Biochemist: The target is a viral glutaredoxin domain-containing protein, and the binder is a nanobody.

The target sequence is: MKKSRFKGNTLIGGKLNNIGVNKDLFLIYGASSCPNCEAVKKLLNSKDMQFVYKSFGQDYELQELTDLGVTSRSIPQVFVMGEGNVLKHIGGLMEVVRFLKDS

The starting nanobody is: EVQLVESGGGLVQPGRSLTLSCAASGFTSSIPLMGWYRQAPGKQRELVAAIDSGTSSIADSVKGRFTISRDNAKNSIYLQMNSLRPEDTALYYCAAVGSRNGILYWGQGTQVTVSS

Modelled complex:
Amino acid sequence: MKKSRFKGNTLIGGKLNNIGVNKDLFLIYGASSCPNCEAVKKLLNSKDMQFVYKSFGQDYELQELTDLGVTSRSIPQVFVMGEGNVLKHIGGLMEVVRFLKDS
Amino acid sequence: EVQLVESGGGLVQPGRSLTLSCAASGFTSSIPLMGWYRQAPGKQRELVAAIDSGTSSIADSVKGRFTISRDNAKNSIYLQMNSLRPEDTALYYCAAVGSRNGILYWGQGTQVTVSS
């Protein structure tokens, strides 16, 4: 027997209380042969942070970054997901270093 | 209009398995980053697993027991939960990032209760 449908509507039941997120999820836009991209991955791993990595040409095209509001052509471009209703743009390696010190 | 619909939650005995599903609709073209979070009463919401077109990630607390997968034809993700334990009891939320403007969408959640 199939089970009941769980109809979700983010507008009706989507507001969660002020309980924060235990750990953030990082999204890394990078490329092959990118030392700073490897450095970001190593840094996040060293802090037991979870991330997903996208490689240019294989996993995304430039338009995806443009759609997310990124005007820089530098790689990596790192975002964090975990609080609020918008993916937060961190930046590149130095910005990730600063972000992790302030959190 | 973007919608995320979770299903598959329920009451199960320890050691059993469940599969959660999340169907996404209303996204324009690319398959967005999607994932599962869970929140037990009085606890912070925590990441369980995430997946996109490139890689996936799974939290250390469930590695070896939970697996995330994606069906691109159905715009759906699945969380296979094996060897369930009482500490896996939580409200499980599907989350997705829209590829335009980075808006984060959440489902209503589906309850998983692991109890004798």

Where do they meet?

Structural biologist: On the target's strands and the neighbouring loops and helix. Numbering runs sequentially along each chain, without an antibody scheme. The nanobody's CDR2 lies along target Q50 to K54, CDR3 makes backbone hydrogen bonds with target D67, N85 and L87, and the framework covers target L25 and M81. All structures and binding outcomes here are computational estimates, not measurements.

Biochemist: Each trial modifies the parent, the best design so far. What do T55L and A59Q do in trial 1?

Structural biologist: They are predicted to be harmless, but are not kept. Leucine lacks threonine's hydroxyl and loses the hydrogen bond to the target's Y53 backbone, while position 59 still only grazes target Q50. The nanobody shifts and its D52 gains a salt bridge with target K54, which may compensate.

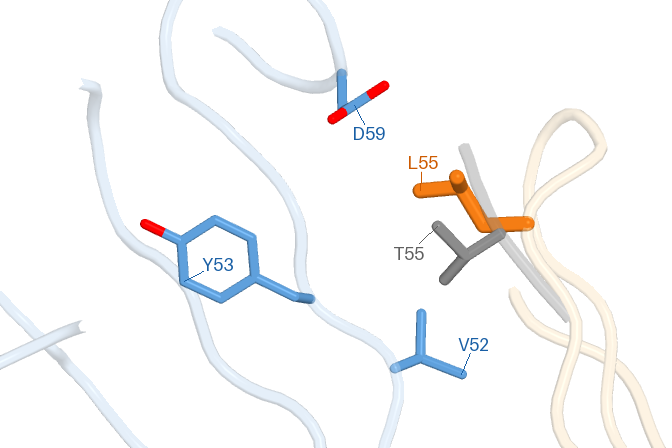
T55L near target V52, Y53 and D59, with the old binder overlaid on the new pose; old side chains are gray, new ones orange and target residues blue. In every panel, a dashed line is a polar contact in that particular model; the text counts only contacts that most of the models share.

Biochemist: What about D52Q with R100K in trial 2?

Structural biologist: That variant is predicted to bind much more weakly. In the parent, D52 rests against target V52 and K54, while R100 only brushes target D67. The variant cannot be placed reliably, so its contacts offer no explanation.

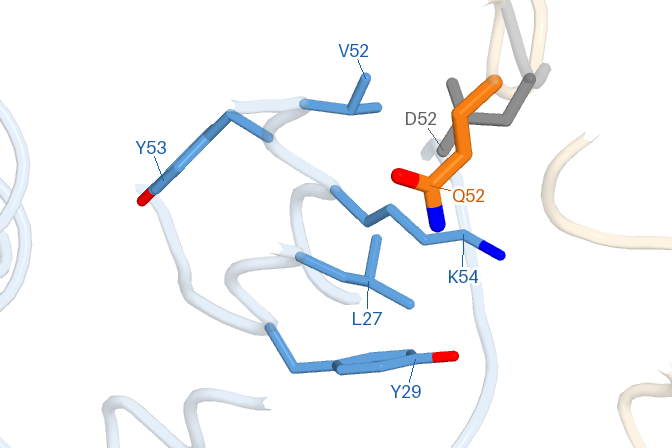
D52Q overlaid on the parent's pose, near target V52, Y53 and K54.

Biochemist: And T55N in trial 3?

Structural biologist: It is expected to enhance affinity greatly, and this design becomes the parent. Asparagine keeps the bond to the target's Y53 backbone and adds one to target D59, so its amide seems well placed to link them. Binder D52 also gains a salt bridge with target K54, and binder P32 engages target K54 and E64.

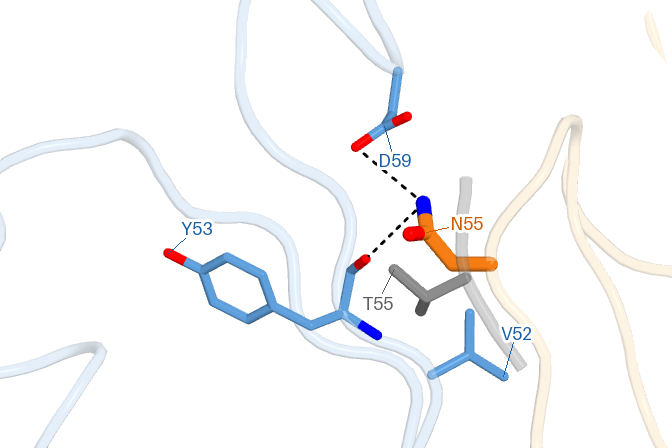
T55N beside target V52, Y53 and D59.

Biochemist: Trial 4 pairs P32I with S57A. What happens?

Structural biologist: Predicted affinity is about unchanged, so the parent stays. Isoleucine adds hydrophobic contact with target L68, while alanine gives up serine's hydrogen bond to target Q50. The gain and loss may cancel.

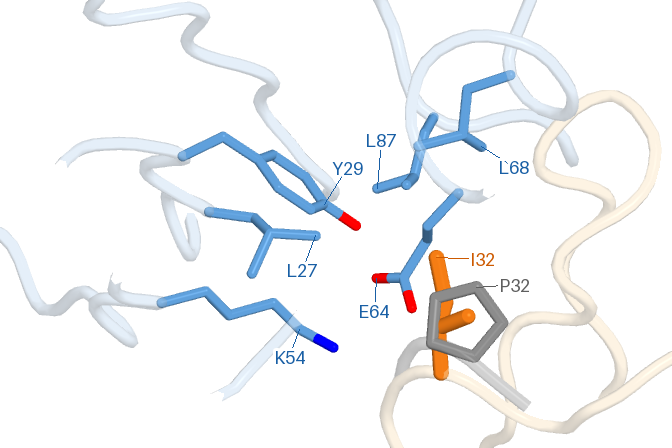
P32I near target K54, E64 and L68.

Biochemist: How do V97M, S99M and L104F fare in trial 5?

Structural biologist: Together they are predicted to be very harmful. M97 reaches beyond target L87 to L27 and L68, and M99 lies against target E64, D67 and L68, but F104 loses leucine's contacts with target V86 and L87. The pose moves, perhaps to accommodate the bulk, though no single mutation can be blamed.

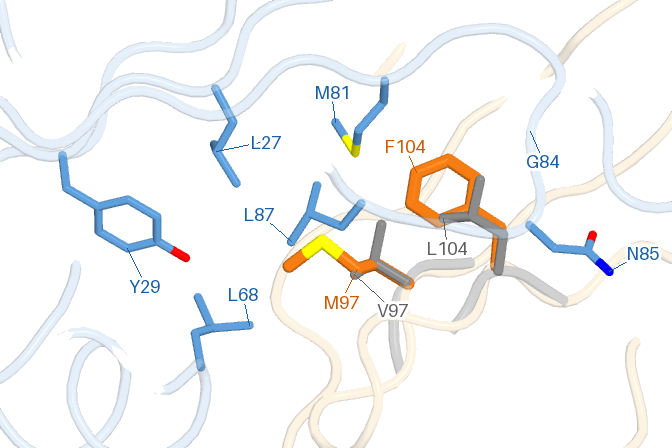
L104F and V97M near target L27, M81 and L87, with the parent overlaid on the new pose.

Biochemist: What does G102R do in trial 6?

Structural biologist: It is expected to reduce affinity. Arginine keeps glycine's backbone bond with target L87 and adds contacts with target L68 and F79. However, the nanobody shifts and its N101 loses a backbone bond with target D67, so rearrangement may cost this parent more than it gains.

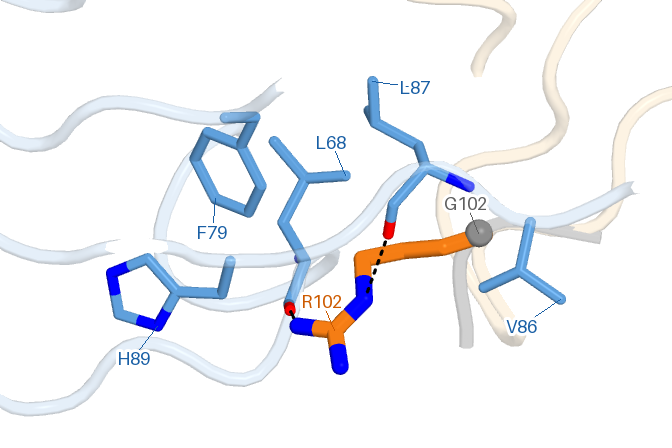
G102R near target L68, F79 and L87, with the parent overlaid on the new pose.

Biochemist: And D52Y in trial 7?

Structural biologist: It is predicted to be very harmful. Aspartate fits against target V52 and pairs with target K54, whereas the tyrosine variant has no dependable modelled arrangement. Taken with trial 2, this suggests little room for larger side chains here.

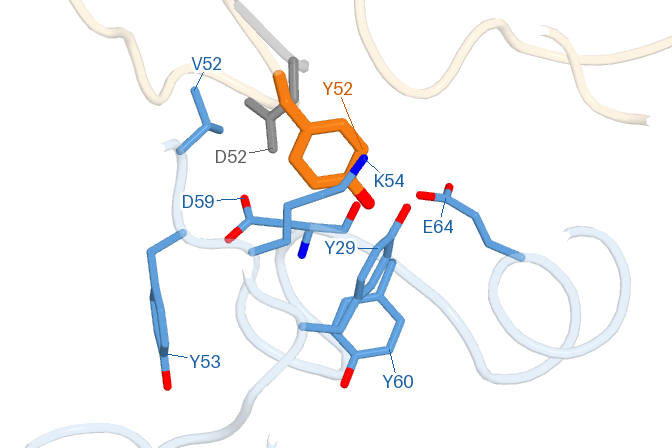
D52Y overlaid on the parent's pose, near target V52, K54 and D59.

Biochemist: Trial 8 combines S57N and G102R. What is the outcome?

Structural biologist: The pair is expected to reduce affinity sharply. The parent's S57 and G102 hydrogen-bond to target Q50 and L87, respectively, but the variant's placement is uncertain. Since G102R alone costs less, S57N probably adds to the damage.

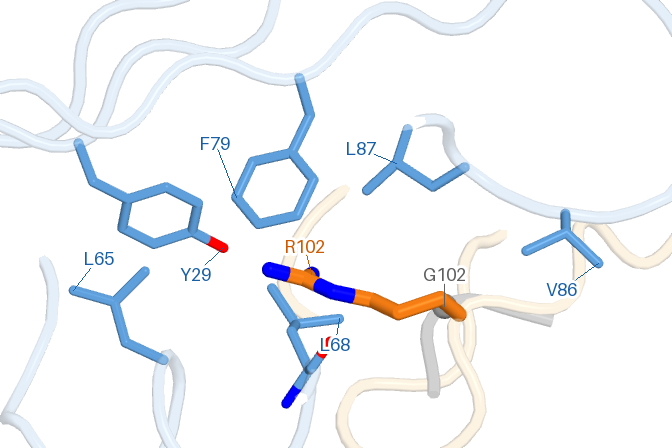
G102R overlaid on the parent's pose, near target L68, F79 and L87.

Biochemist: What about S57R, I58R and A59I in trial 9?

Structural biologist: This design is predicted to bind far more weakly. R57 trades the bond to target Q50 for contact with target V52, R58 finds no stable partner, and I59 lies against target Q50 to V52. The pose shifts and binder D52 loses its salt bridge, suggesting that the larger residues disturb how CDR2 sits.

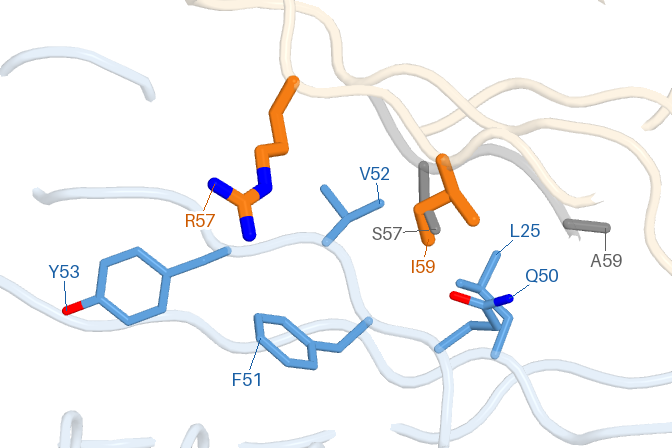
S57R and A59I near target Q50, F51 and V52, with the parent overlaid on the new pose.

Biochemist: How does N55Q fare in trial 10?

Structural biologist: It is predicted to be very harmful. Glutamine offers the same amide one carbon farther out, yet the hydrogen bonds to target Y53 and D59 disappear and the nanobody moves. In this parent, reach appears to matter as well as chemistry.

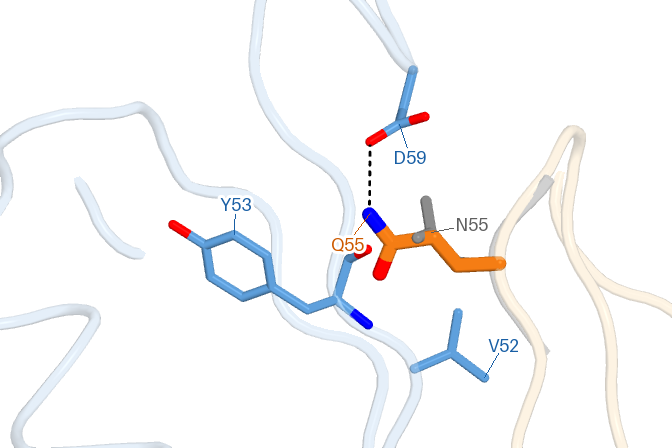
N55Q beside target V52, Y53 and D59.

Biochemist: And P32I with D52A in trial 11?

Structural biologist: They are predicted to be helpful, and both enter the parent. I32 adds contact with target L68. A52 gives up the salt bridge with target K54 but removes a negative charge near target D59, against which binder S53 now settles and hydrogen-bonds. Relief of repulsion may contribute, although this trial does not separate the mutations.

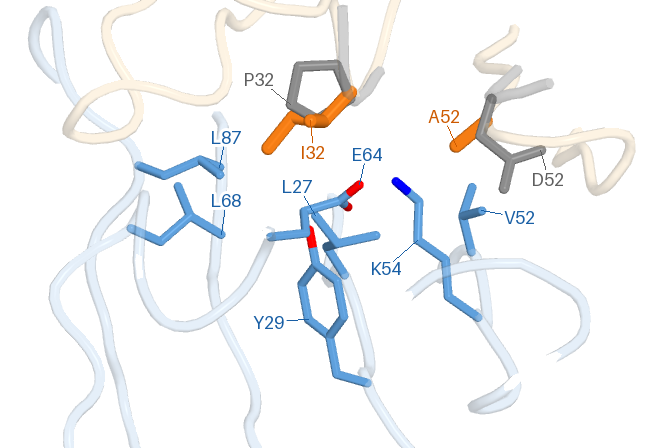
P32I and D52A near target V52, K54 and L68, with the old binder overlaid on the new pose.

Biochemist: Trial 12 introduces S57T and L104I. What follows?

Structural biologist: The variant is predicted to bind more tightly and becomes the parent. Threonine preserves the bond to target Q50 and, with its extra methyl group, also contacts target F51 and V52. I104 retains target M81 and N85 and picks up V86. Either or both may improve the fit.

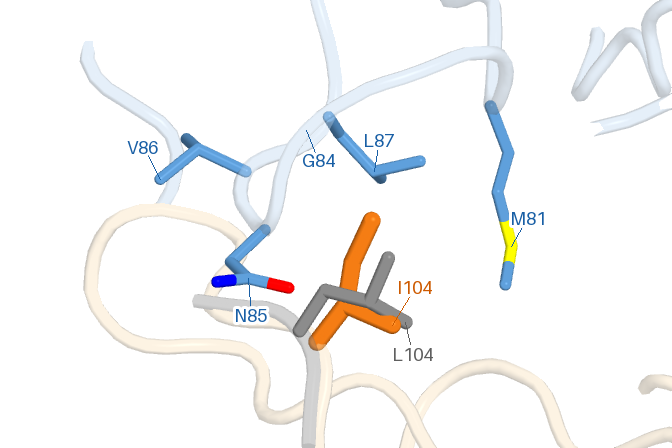
L104I beside target M81, N85 and V86.

Biochemist: What do A59Q and S99Y do in trial 13?

Structural biologist: They are expected to reduce affinity. Q59, like alanine, only skims target Q50. Tyrosine lies against target E64 and D67, whereas serine hardly engages that helix, and the pose shifts. These contacts do not clearly explain the loss.

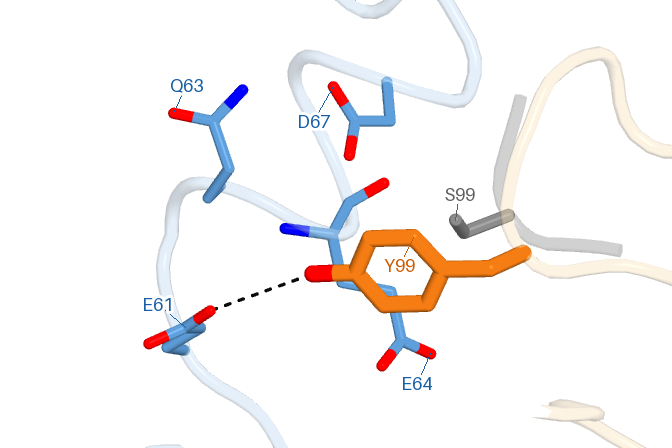
S99Y near target Q63, E64 and D67.

Biochemist: How does G102R fare on this parent, in trial 14?

Structural biologist: Here it is predicted to be harmless, but is not adopted. Arginine again reaches target L68 and F79, while binder N101 loses its bond with target D67. The exchange now seems roughly even.

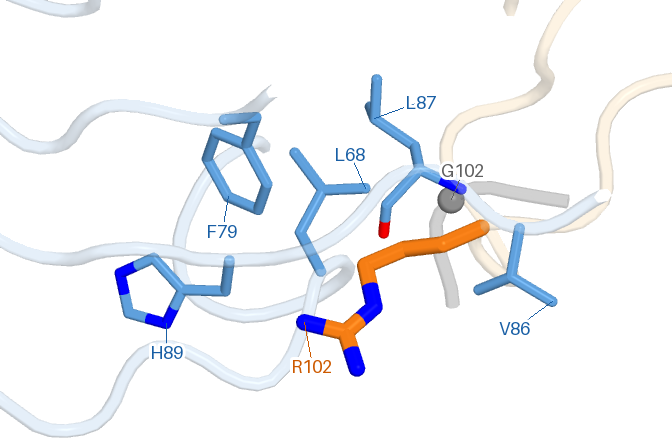
G102R beside target L68, F79 and L87.

Biochemist: What about I58Y, S99A and N101T in trial 15?

Structural biologist: They are predicted to be neutral, and the parent stays. Positions 58 and 99 remain at the fringe of the interface. T101 loses the backbone bond with target D67, suggesting that this parent can spare it.

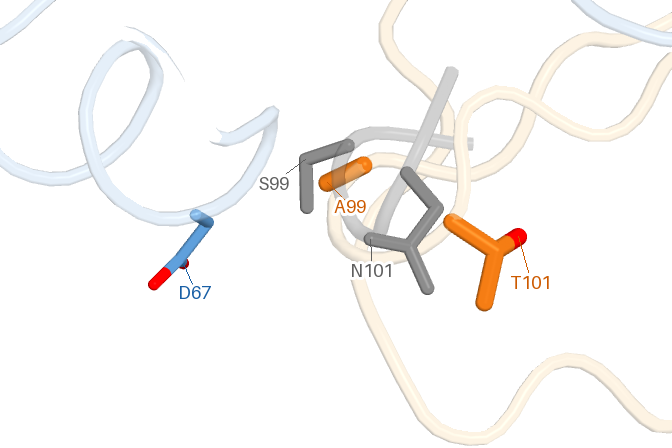
N101T and S99A near target D67.

Biochemist: And N55G with T57A in trial 16?

Structural biologist: Expected affinity is about the same, and neither is kept. In this parent N55 only brushes target V52 and Y53, so glycine may sacrifice little. A57 loses threonine's packing and its bond to target Q50, but the backbone of binder I58 bonds to Q50 instead, possibly compensating.

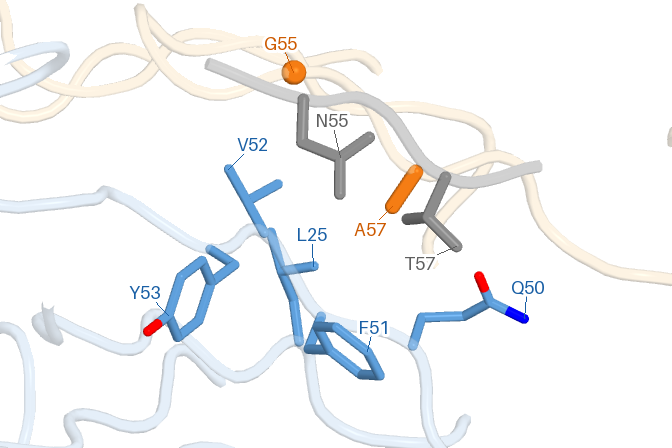
T57A and N55G near target Q50, V52 and Y53.

Biochemist: Trial 17 is the reversion I32P. What does it do?

Structural biologist: It is predicted to be harmless, leaving the parent unchanged. Proline loses target L68 but retains K54 and E64, while binder S30 and L33 gain contacts with target E64 and L27, respectively. This hints that D52A matters more than P32I in trial 11.

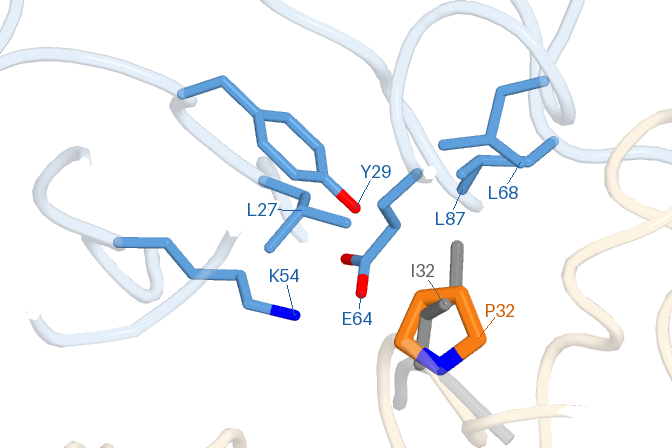
I32P near target K54, E64 and L68.

Biochemist: What happens with I32P, S99L and G102R in trial 18?

Structural biologist: The combination is expected to enhance affinity, and all are kept. As the pose shifts, P32 loosens its contacts, L99 settles against target D67 and L68, and R102 lies on target L68 and F79 while bonding to the L68 and L87 backbones. I32P and G102R are each neutral on this parent, so the gain may come from leucine's hydrophobic contact or from cooperation among the mutations.

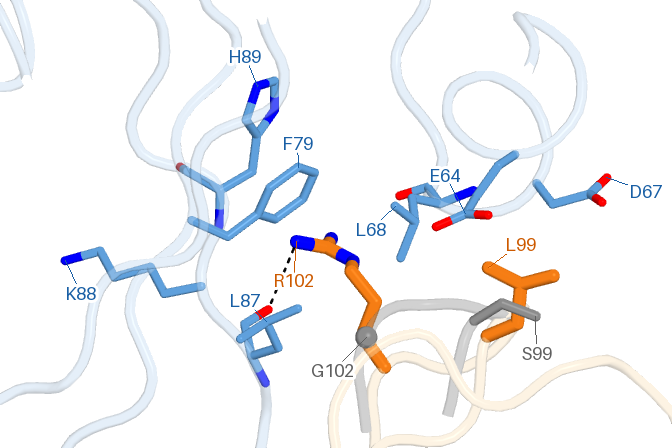
G102R and S99L near target D67, L68, F79 and L87.

Biochemist: Which design is best overall?

Structural biologist: The one from trial 18, which is predicted to bind far more tightly than the start, with a confidently modelled interface. It carries D52A, T55N, S57T, S99L, G102R and L104I.

Its sequence is: EVQLVESGGGLVQPGRSLTLSCAASGFTSSIPLMGWYRQAPGKQRELVAAIASGNSTIADSVKGRFTISRDNAKNSIYLQMNSLRPEDTALYYCAAVGLRNRIIYWGQGTQVTVSS

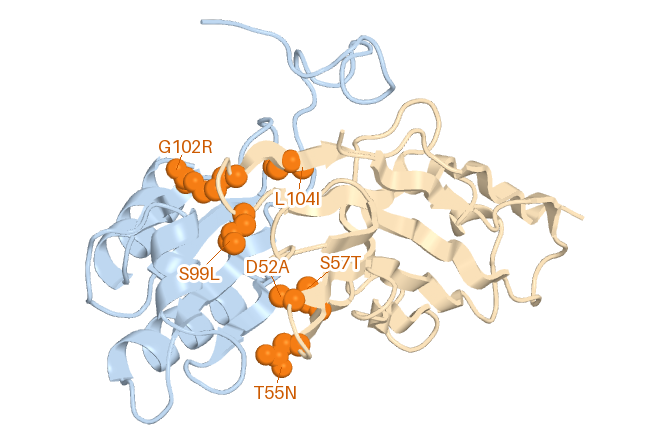
The final complex, with the target pale blue, the binder pale orange and side chains that differ from the start as orange spheres.

Biochemist: So what does this target want from a binder?

Structural biologist: The predictions favor compact CDR2 side chains: a small, uncharged residue at 52, asparagine at 55 to link target Y53 and D59, and threonine at 57 to bond with target Q50 while touching F51 and V52. The need for the latter two depends on the parent, since trial 16 removes both without predicted cost.

In CDR3, they favor backbone bonds to target N85 and L87, supported by aliphatic residues: binder V97 on target L87, L99 on target L68, and I104 on target M81 and V86. Arginine at 102 suits only some backgrounds. Binder L33, Y37, L47, A50 and W106 cover the hydrophobic surface formed by target L25, L27 and M81.

They disfavor larger residues at 52, glutamine at 55, and bulky combinations across 57 to 59 or at 97, 99 and 104. Added contacts alone do not ensure tighter predicted binding, so each mutation needs judging alongside the others it comes with.